The target is a Fis family transcriptional regulator from Cyanophyceae, or possibly one domain of it. The binding site is mostly helical, mixing leucines and valine with glutamates and other polar residues, and it includes a short loop.

Target sequence: MSPSSQFEVKFTLAIHNLPEASKQEAEAKAKEAYVMTLLRQGSISTGKAASLLEISRLEILSLMGQYNISVFPEQTQEELAQEVAETLQVLETYNP

The binder is a nanobody that starts as: QVQLQESGGGLVQAGGSLRLSCAVSGIDFSRVLMYWYRQAPGKQRELVAIILANGLTYYADSAKGRFTISRDNTKNTVYLQMDNLKPEDTAVYYCNAERRKQHYWGQGTQVTVSS

This is the structural model for those sequences.
Amino acid sequence: MSPSSQFEVKFTLAIHNLPEASKQEAEAKAKEAYVMTLLRQGSISTGKAASLLEISRLEILSLMGQYNISVFPEQTQEELAQEVAETLQVLETYNP
Amino acid sequence: QVQLQESGGGLVQAGGSLRLSCAVSGIDFSRVLMYWYRQAPGKQRELVAIILANGLTYYADSAKGRFTISRDNTKNTVYLQMDNLKPEDTAVYYCNAERRKQHYWGQGTQVTVSS
Repeated sequence: MSPSSQFEVKFTLAIHNLPEASKQEAEAKAKEAYVMTLLRQGSISTGKAASLLEISRLEILSLMGQYNISVFPEQTQEELAQEVAETLQVLETYNP
Repeated sequence: QVQLQESGGGLVQAGGSLRLSCAVSGIDFSRVLMYWYRQAPGKQRELVAIILANGLTYYADSAKGRFTISRDNTKNTVYLQMDNLKPEDTAVYYCNAERRKQHYWGQGTQVTVSS
């Protein structure tokens, strides 16, 4: 992916004395809403949305429900089965 | 610091029921995916059930029809209701939380099903 295919999302707010934790929480939720809006529009795939938010494929399926983005029952089960299989392989090979 | 604490294990007769609980702290429970695994002596750890933050569930074949996973976001707790228990369900049961691709494990709770 080249630098010219990236863009920065910014907005300036005239707010003083915000705690850093409040700013970080708000920024994270703003990025999430932006990415999920692109997903709802069909501008990006679920895989791309998960990558941009740095979450797993199961996590993006979970998040789609919160944003009222439709997921067909059969598609959800297929994606769940695939992610479960991948998770089991990683966890089964970890044997302390 | 993320902490998971299982409880509710014990000794039960075959055909009986148990309800496991897993209390979660140090993480945004409303976004966490919760898993139950079990490990019997001499066997590999195996998945039992998953519940997503939006309430969707998945069950391993060995659990379908007998076990129910649920969550209570007001108590930051996930549950595993186990009915019609069999001796082969004897294992240490572990909860696991996933957030941002990271997995956190509890210490486990023993379930023993006698004939």

Residues are numbered sequentially along each chain, not by an antibody scheme, and mutations always refer to the binder. Every structure and binding outcome here is computed, not measured.

## Variant 1: R31Y/L56F

In CDR1, Arg31 forms a salt bridge with the target's Glu32, while Leu56 in CDR2 grazes the target's Thr76. Would R31Y/L56F be worth keeping?

Not especially; predicted binding barely changes, and the starting design stays. Tyr31 hydrogen-bonds to the target's Lys29 and Glu32 and rests against Glu32 and Leu63, perhaps offsetting the lost salt bridge. Phe56 still only grazes Thr76.

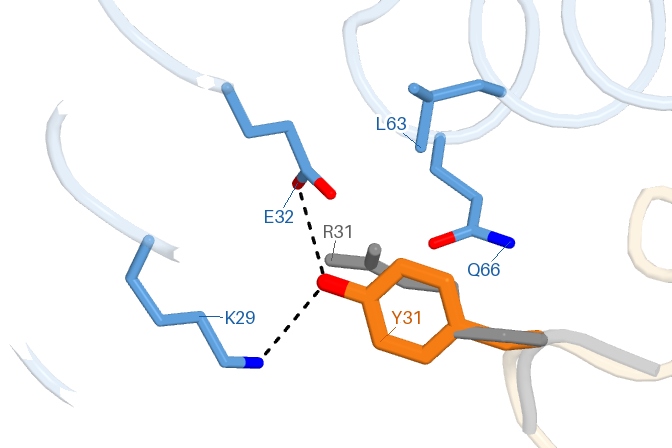
R31Y near the target's Lys29, Glu32 and Leu63, with the old side chain gray, the new one orange and target residues blue. Throughout, dashed lines are the polar contacts of just the one model drawn; a bond that most other predictions lack is treated as absent in the text.

## Variant 2: L33I/A53I

Leu33 in CDR1 lies against the target's Leu58 and Glu59, and Ala53 in CDR2 makes a backbone hydrogen bond to its Ser62. Does L33I/A53I improve predicted binding?

No, it makes it far worse. Ile33 keeps the same partners, while Ile53 touches Ser62 without the hydrogen bond. Isoleucine branches close to the backbone, which may fit poorly at either position.

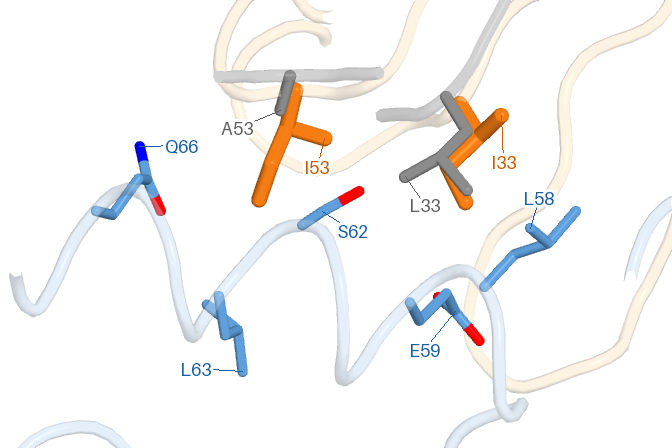
L33I/A53I near the target's Leu58, Glu59 and Ser62.

## Variant 3: A53I/E98Y

Glu98 in CDR3 hydrogen-bonds to the target's Ser56 and presses against its Glu59, a like charge. Ala53 bonds to the target's Ser62. Does A53I/E98Y bring stronger predicted binding than the best design so far?

No, it weakens greatly. The variant has no reliable modelled pose, so contacts cannot explain the loss, though A53I now appears in both large declines.

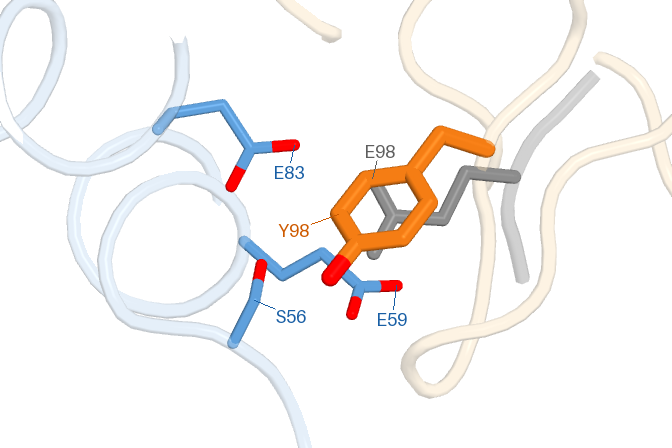
E98Y near the target's Ser56, Glu59 and Glu83.

## Variant 4: E98D/H103G

Glu98 reaches the target's Ser56 and Glu59, and His103, also in CDR3, brushes its Thr87. Suppose someone swapped in E98D/H103G. Would that be an upgrade?

No, it is a large predicted downgrade, and the pose is uncertain. Aspartate keeps the charge with less reach and glycine may loosen the loop, but either could be responsible.

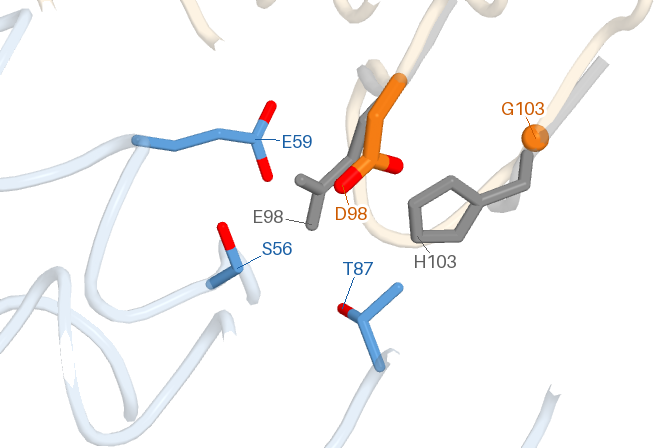
E98D/H103G near the target's Ser56, Glu59 and Thr87.

## Variant 5: L56F/R100F

Leu56 grazes the target's Thr76. Arg100 in CDR3 hydrogen-bonds to the backbone of the target's Leu53 and, through its own backbone, to Glu59. Does L56F/R100F push predicted affinity up or down?

Up, and both mutations are carried forward. Phe56 settles on Thr76, and Phe100 covers the target's Ile55 while keeping the backbone bond to Glu59. The binder's Leu47 and Tyr58 also gain contact with the target's Val84 and Leu80, respectively. Added nonpolar burial probably helps, although neither mutation is tested alone.

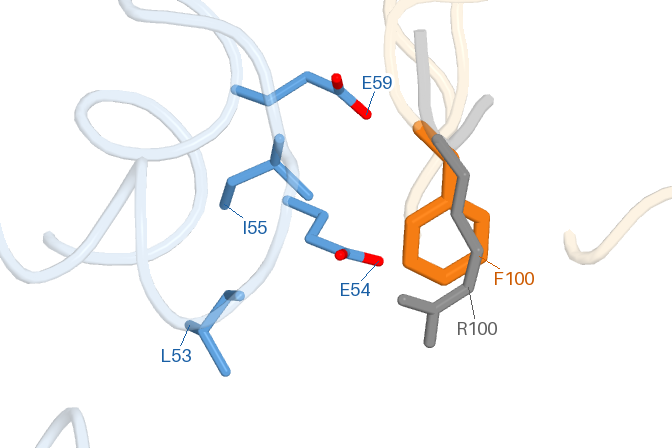
R100F near the target's Leu53, Ile55 and Glu59.

## Variant 6: Y35F

Tyr35 in CDR1 makes only light contact with the target's Leu58. If Y35F were adopted, would it earn its place?

Not especially; predicted binding is about the same, so it is set aside. Phe35 sits more firmly on Leu58, while the binder's Asn54 loses a backbone bond to the target's Ser62. The hydroxyl seems dispensable.

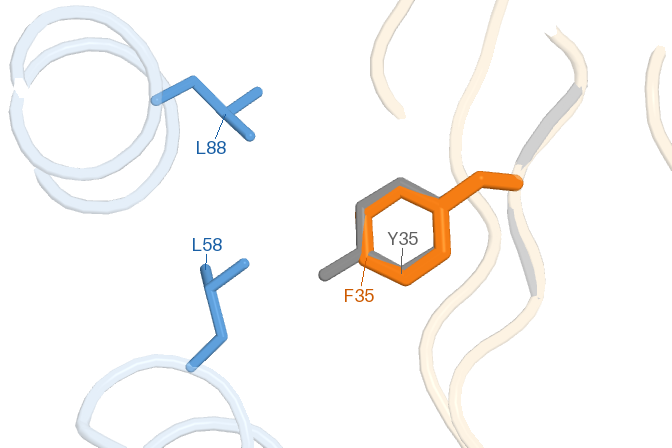
Y35F near the target's Leu58 and Leu88, with the old binder laid onto the new pose.

## Variant 7: Y35N/H103N

Tyr35 skims the target's Leu58, and His103 now has no consistent partner. Does Y35N/H103N improve predicted binding?

No, it is much worse. Asn35 makes no lasting contact, and Asn103 only brushes the target's Thr87. Such faint contacts explain little; the ring at 35 may support neighboring binder residues.

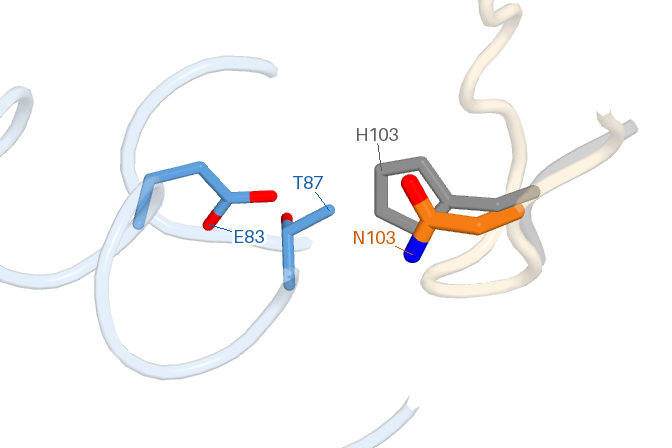
H103N near the target's Glu83 and Thr87.

## Variant 8: S30K/E98P

Ser30 in CDR1 makes a backbone hydrogen bond to the target's Gln66. Glu98 bonds to the target's Ser56 and lies near both its Glu59 and Glu83. Is S30K/E98P expected to bind more strongly than the best design so far?

No, predicted binding weakens sharply, with no dependable pose to inspect. Proline might distort CDR3, or lysine might be repelled by the target's Lys29.

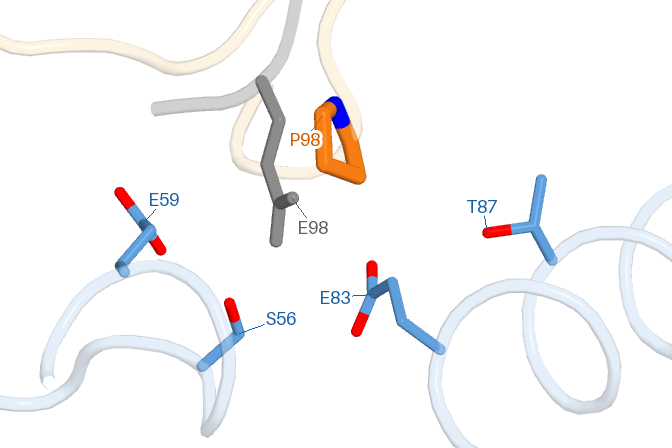
E98P near the target's Ser56, Glu59 and Glu83, laid onto the earlier design's pose.

## Variant 9: E98N/K101I

Lys101 in CDR3 lies along the target's Glu54, Ile55 and Ser56 and makes a backbone bond to its Glu59. Glu98 shares Ser56 and Glu59 as partners. Would E98N/K101I be an upgrade?

No, the prediction is a steep downgrade, without a clear pose. Losing a positive charge beside an acidic surface may hurt, but the asparagine's effect cannot be separated from it.

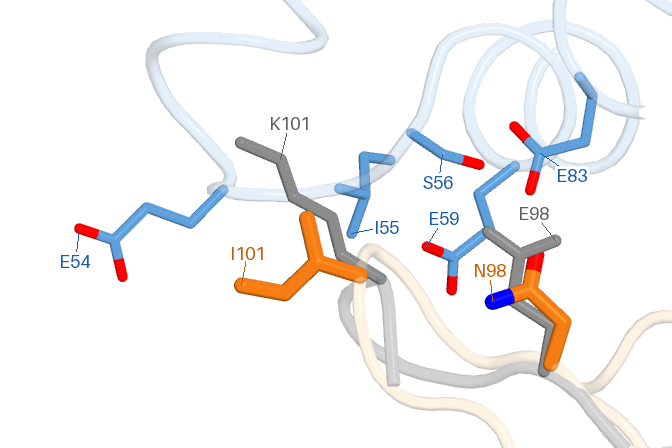
E98N/K101I near the target's Glu54, Ile55, Ser56 and Glu59, laid onto the earlier design's pose.

## Variant 10: Q102V

Gln102 in CDR3 has no regular contact with the target. Which way does Q102V move predicted affinity?

Neither direction, it seems, and glutamine stays. Val102 finds no partner either, which probably explains the tolerance.

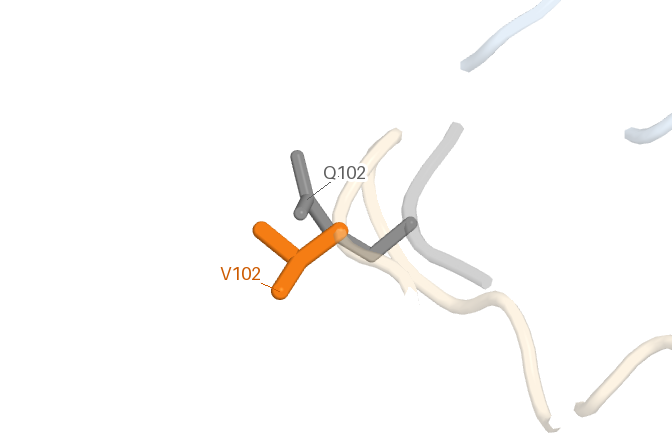
Q102V, with no target residue close enough to draw.

## Variant 11: Y35T/K101L

Tyr35 skims the target's Leu58, and Lys101 runs along the target's loop from Glu54 to Ser56. Would Y35T/K101L be worth keeping?

No, predicted binding declines heavily and the pose is unresolved. This echoes the earlier losses involving a small residue at 35 or a nonpolar one at 101, without isolating either.

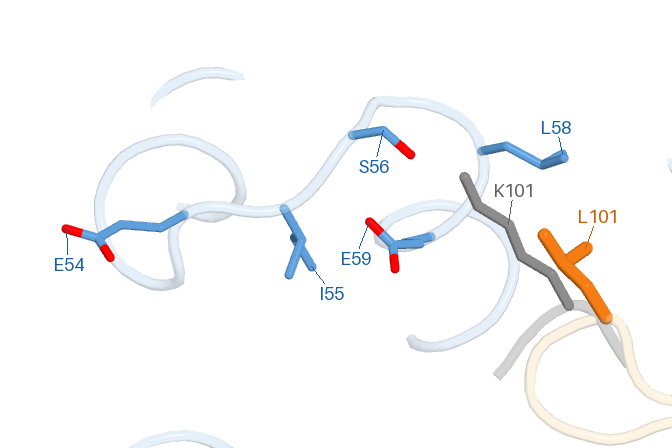
K101L near the target's Glu54, Ile55, Ser56 and Glu59.

## Variant 12: Y58E

Tyr58 in CDR2 rests on the target's Leu80. Does Y58E improve predicted binding?

No, it is roughly neutral and is not kept. Glu58 meets the target's Leu88 instead. The binder's Ile50 also reaches Leu88, while its Leu47 and Trp105 lose the target's Val84 and Leu91. These and other shifts may cancel out.

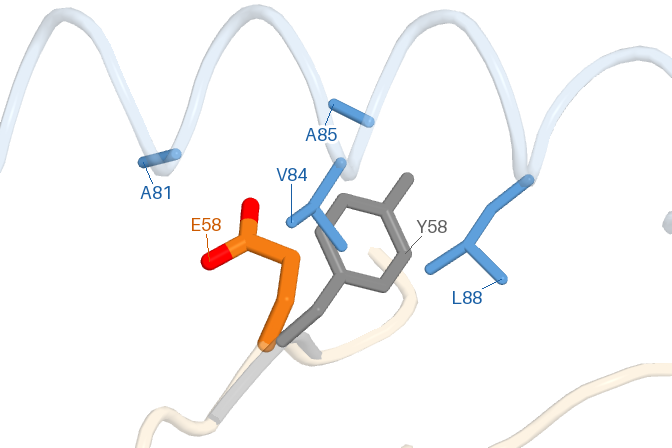
Y58E near the target's Val84 and Leu88, with the old binder laid onto the new pose.

## Variant 13: R31L/A53L

Arg31 pairs with the target's Glu32, touches its Leu63 and hydrogen-bonds to its Gln66, though the like-charged Lys29 is close. Ala53 bonds to the target's Ser62. Does R31L/A53L give stronger predicted binding than the best design so far?

No, it is far weaker. Leu31 merely grazes Lys29. Leu53 keeps the backbone bond and lies against Ser62 and Gln66, but the binder's Ser30 and Asn54 lose their backbone bonds. Lost polar contacts at 31 and crowding at 53 are both plausible causes.

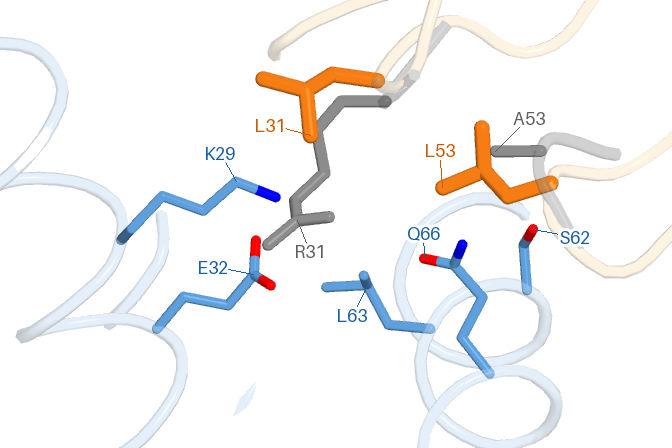
R31L/A53L near the target's Lys29, Glu32, Ser62 and Gln66, with the old binder laid onto the new pose.

## Variant 14: Y35F/N54Y

Asn54 in CDR2 touches the target's Ser62 and Gly65, with a backbone bond to Ser62, and Tyr35 skims the target's Leu58. Suppose someone swapped in Y35F/N54Y. Would that be an upgrade?

Yes, a predicted upgrade, and both mutations are carried forward. Tyr54 gives up the bond but spreads over Ser62, Gly65 and Gln66, while Phe35 only skims Leu58. The binder's Arg31 and Ala53 also close in on Gln66, and its Tyr37 on the target's Leu88. Since Y35F alone is neutral, N54Y probably drives the gain, with glycine leaving room for a ring on the helix.

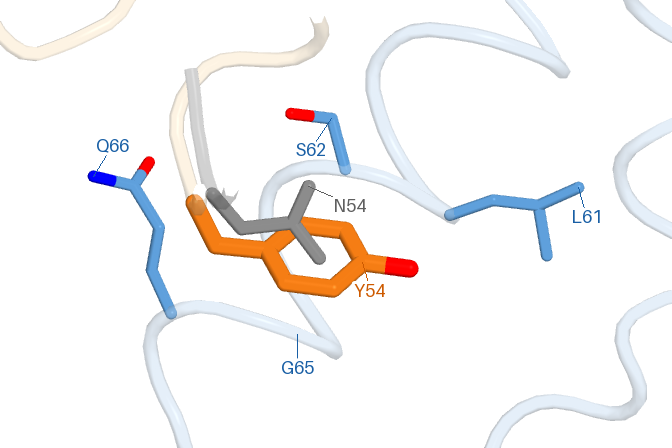
N54Y near the target's Ser62, Gly65 and Gln66.

## Variant 15: E98D/R99L

Arg99 in CDR3 forms a salt bridge with the target's Glu59, and Glu98 bonds to its Ser56. Does E98D/R99L push predicted affinity up or down?

Far down. Asp98 loses Ser56 yet stays near Glu59, which Leu99 hardly reaches. Repulsion likely persists without the compensating salt bridge.

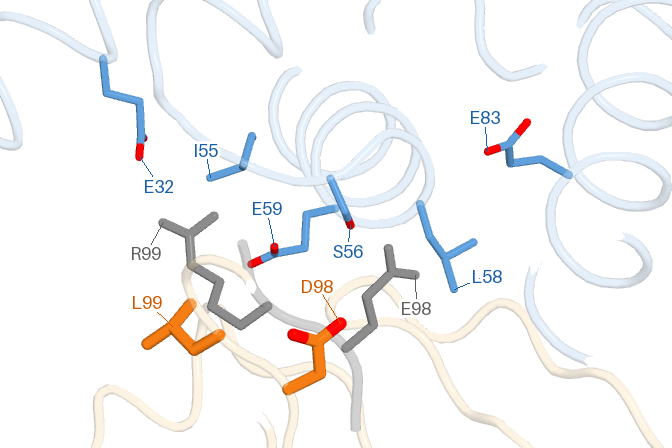
E98D/R99L near the target's Ser56, Glu59 and Glu83.

## Variant 16: L52F/R99K

Leu52 in CDR2 nestles against the target's Leu58 and Ser62, and Arg99 pairs with its Glu59. Would L52F/R99K be worth adopting?

No, predicted binding declines. Phe52 leaves Leu58 and touches the target's Leu61, Ser62, Leu80 and Val84, while Lys99 loses the salt bridge. The binder's framework also loses contacts with the target's Leu88 and Leu91. Lysine may lack arginine's reach, or the ring may shift the binder.

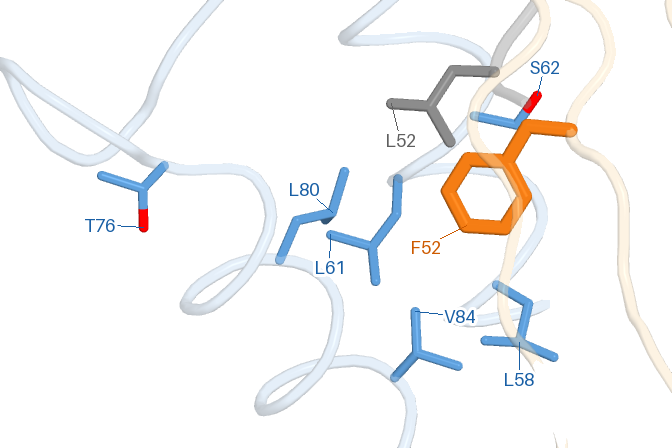
L52F near the target's Leu58, Leu61, Ser62, Leu80 and Val84.

## Variant 17: L52T

Leu52 sits against the target's Leu58 and Ser62. Does L52T improve predicted binding?

No, it makes it far worse. Thr52 retains only Ser62, and the binder's Arg31, Ala53 and Tyr54 lose some contact with the same helix. Threonine seems too short and polar to fill this space.

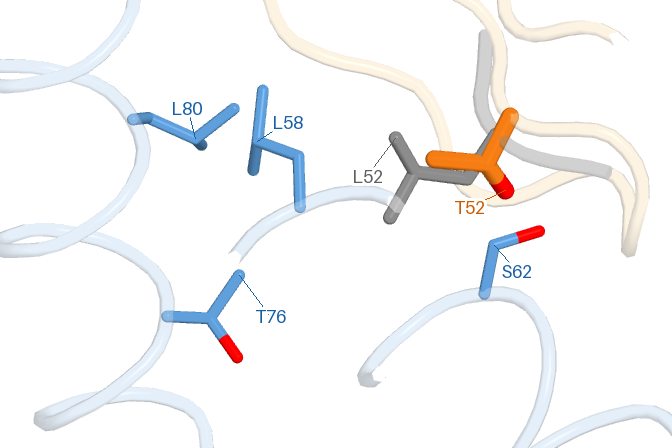
L52T near the target's Leu58 and Ser62.

## Variant 18: L33P/E98D

Leu33 touches the target's Leu58 and Glu59, and Glu98 its Ser56 and Glu59. Does L33P/E98D bring stronger predicted binding than the best design so far?

No, it weakens greatly. Pro33 keeps its partners, and Asp98 keeps the Ser56 bond but no longer rests on Glu59, though their charges remain close. The binder's Tyr37, Leu47 and Ala53 lose contacts, suggesting a poorer overall fit from either mutation.

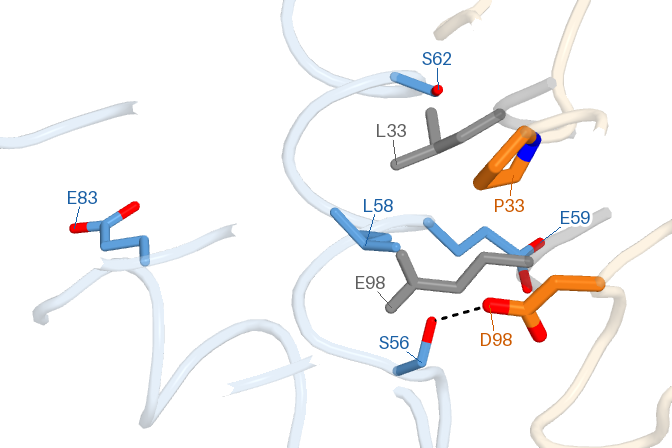
L33P/E98D near the target's Ser56, Leu58 and Glu59.

## Variant 19: E98L

Glu98 hydrogen-bonds to the target's Ser56 while sitting near its Glu59 and Glu83. Would E98L be an upgrade?

Yes, it is a predicted upgrade and is kept. Leu98 lies against both glutamates and the binder's Leu33 gains the target's Ser62, although Arg31 loses its hydrogen bond to the target's Gln66. Relief from repulsion probably outweighs the lost Ser56 bond. Tyrosine, proline and asparagine also remove the charge, but their variants fare badly, perhaps because of shape or the accompanying mutations.

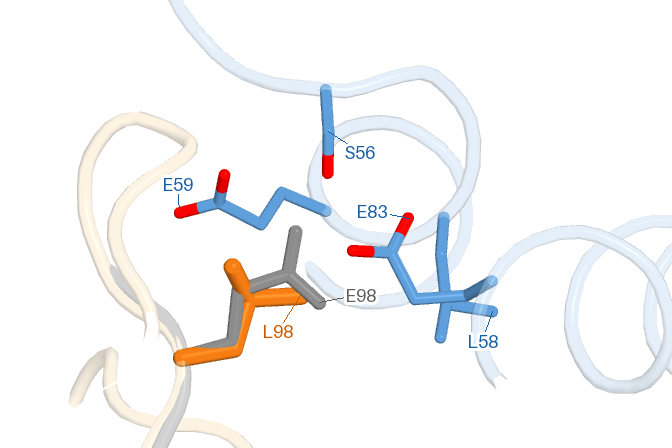
E98L near the target's Ser56, Glu59 and Glu83.

## What the target wants

The best design overall carries Y35F/N54Y/L56F/E98L/R100F. It has a confidently modelled interface and far better predicted binding than the start.

Final sequence: QVQLQESGGGLVQAGGSLRLSCAVSGIDFSRVLMFWYRQAPGKQRELVAIILAYGFTYYADSAKGRFTISRDNTKNTVYLQMDNLKPEDTAVYYCNALRFKQHYWGQGTQVTVSS

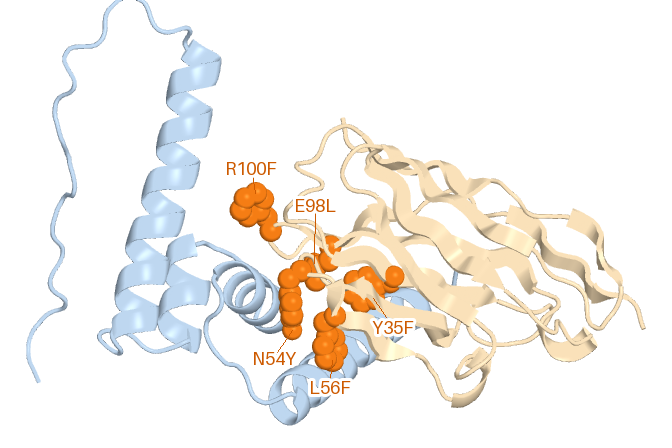
The final complex, with the target pale blue, the binder pale orange and side chains changed from the start as orange spheres.

The predictions favor nonpolar and aromatic packing anchored by a few polar bonds. In CDR2, they favor leucine at 52 against the target's Leu58 and Ser62, a small residue at 53, and tyrosine at 54 over the target's Gly65. Phenylalanines at 56 and 100 help as a pair, covering the target's Thr76 and Ile55.

Around the target's acidic Glu59, they favor leucine at 98, arginine at 99 and lysine at 101. In CDR1, the modelled interface rests on Arg31 pairing with the target's Glu32 and Leu33 touching its Leu58, with either tyrosine or phenylalanine at 35. Framework residues Tyr37, Arg45, Leu47 and Trp105 cover the target's helix from Val84 to Leu91. Binder positions 58 and 102 tolerate the substitutions tried.

The clearest things to avoid are a short polar residue at 52 and a negative charge at 98. Bulk at 53, small residues at 35, and replacements for Leu33, Arg99 or Lys101 also accompany predicted losses, though only in paired mutations, so those cautions are less certain.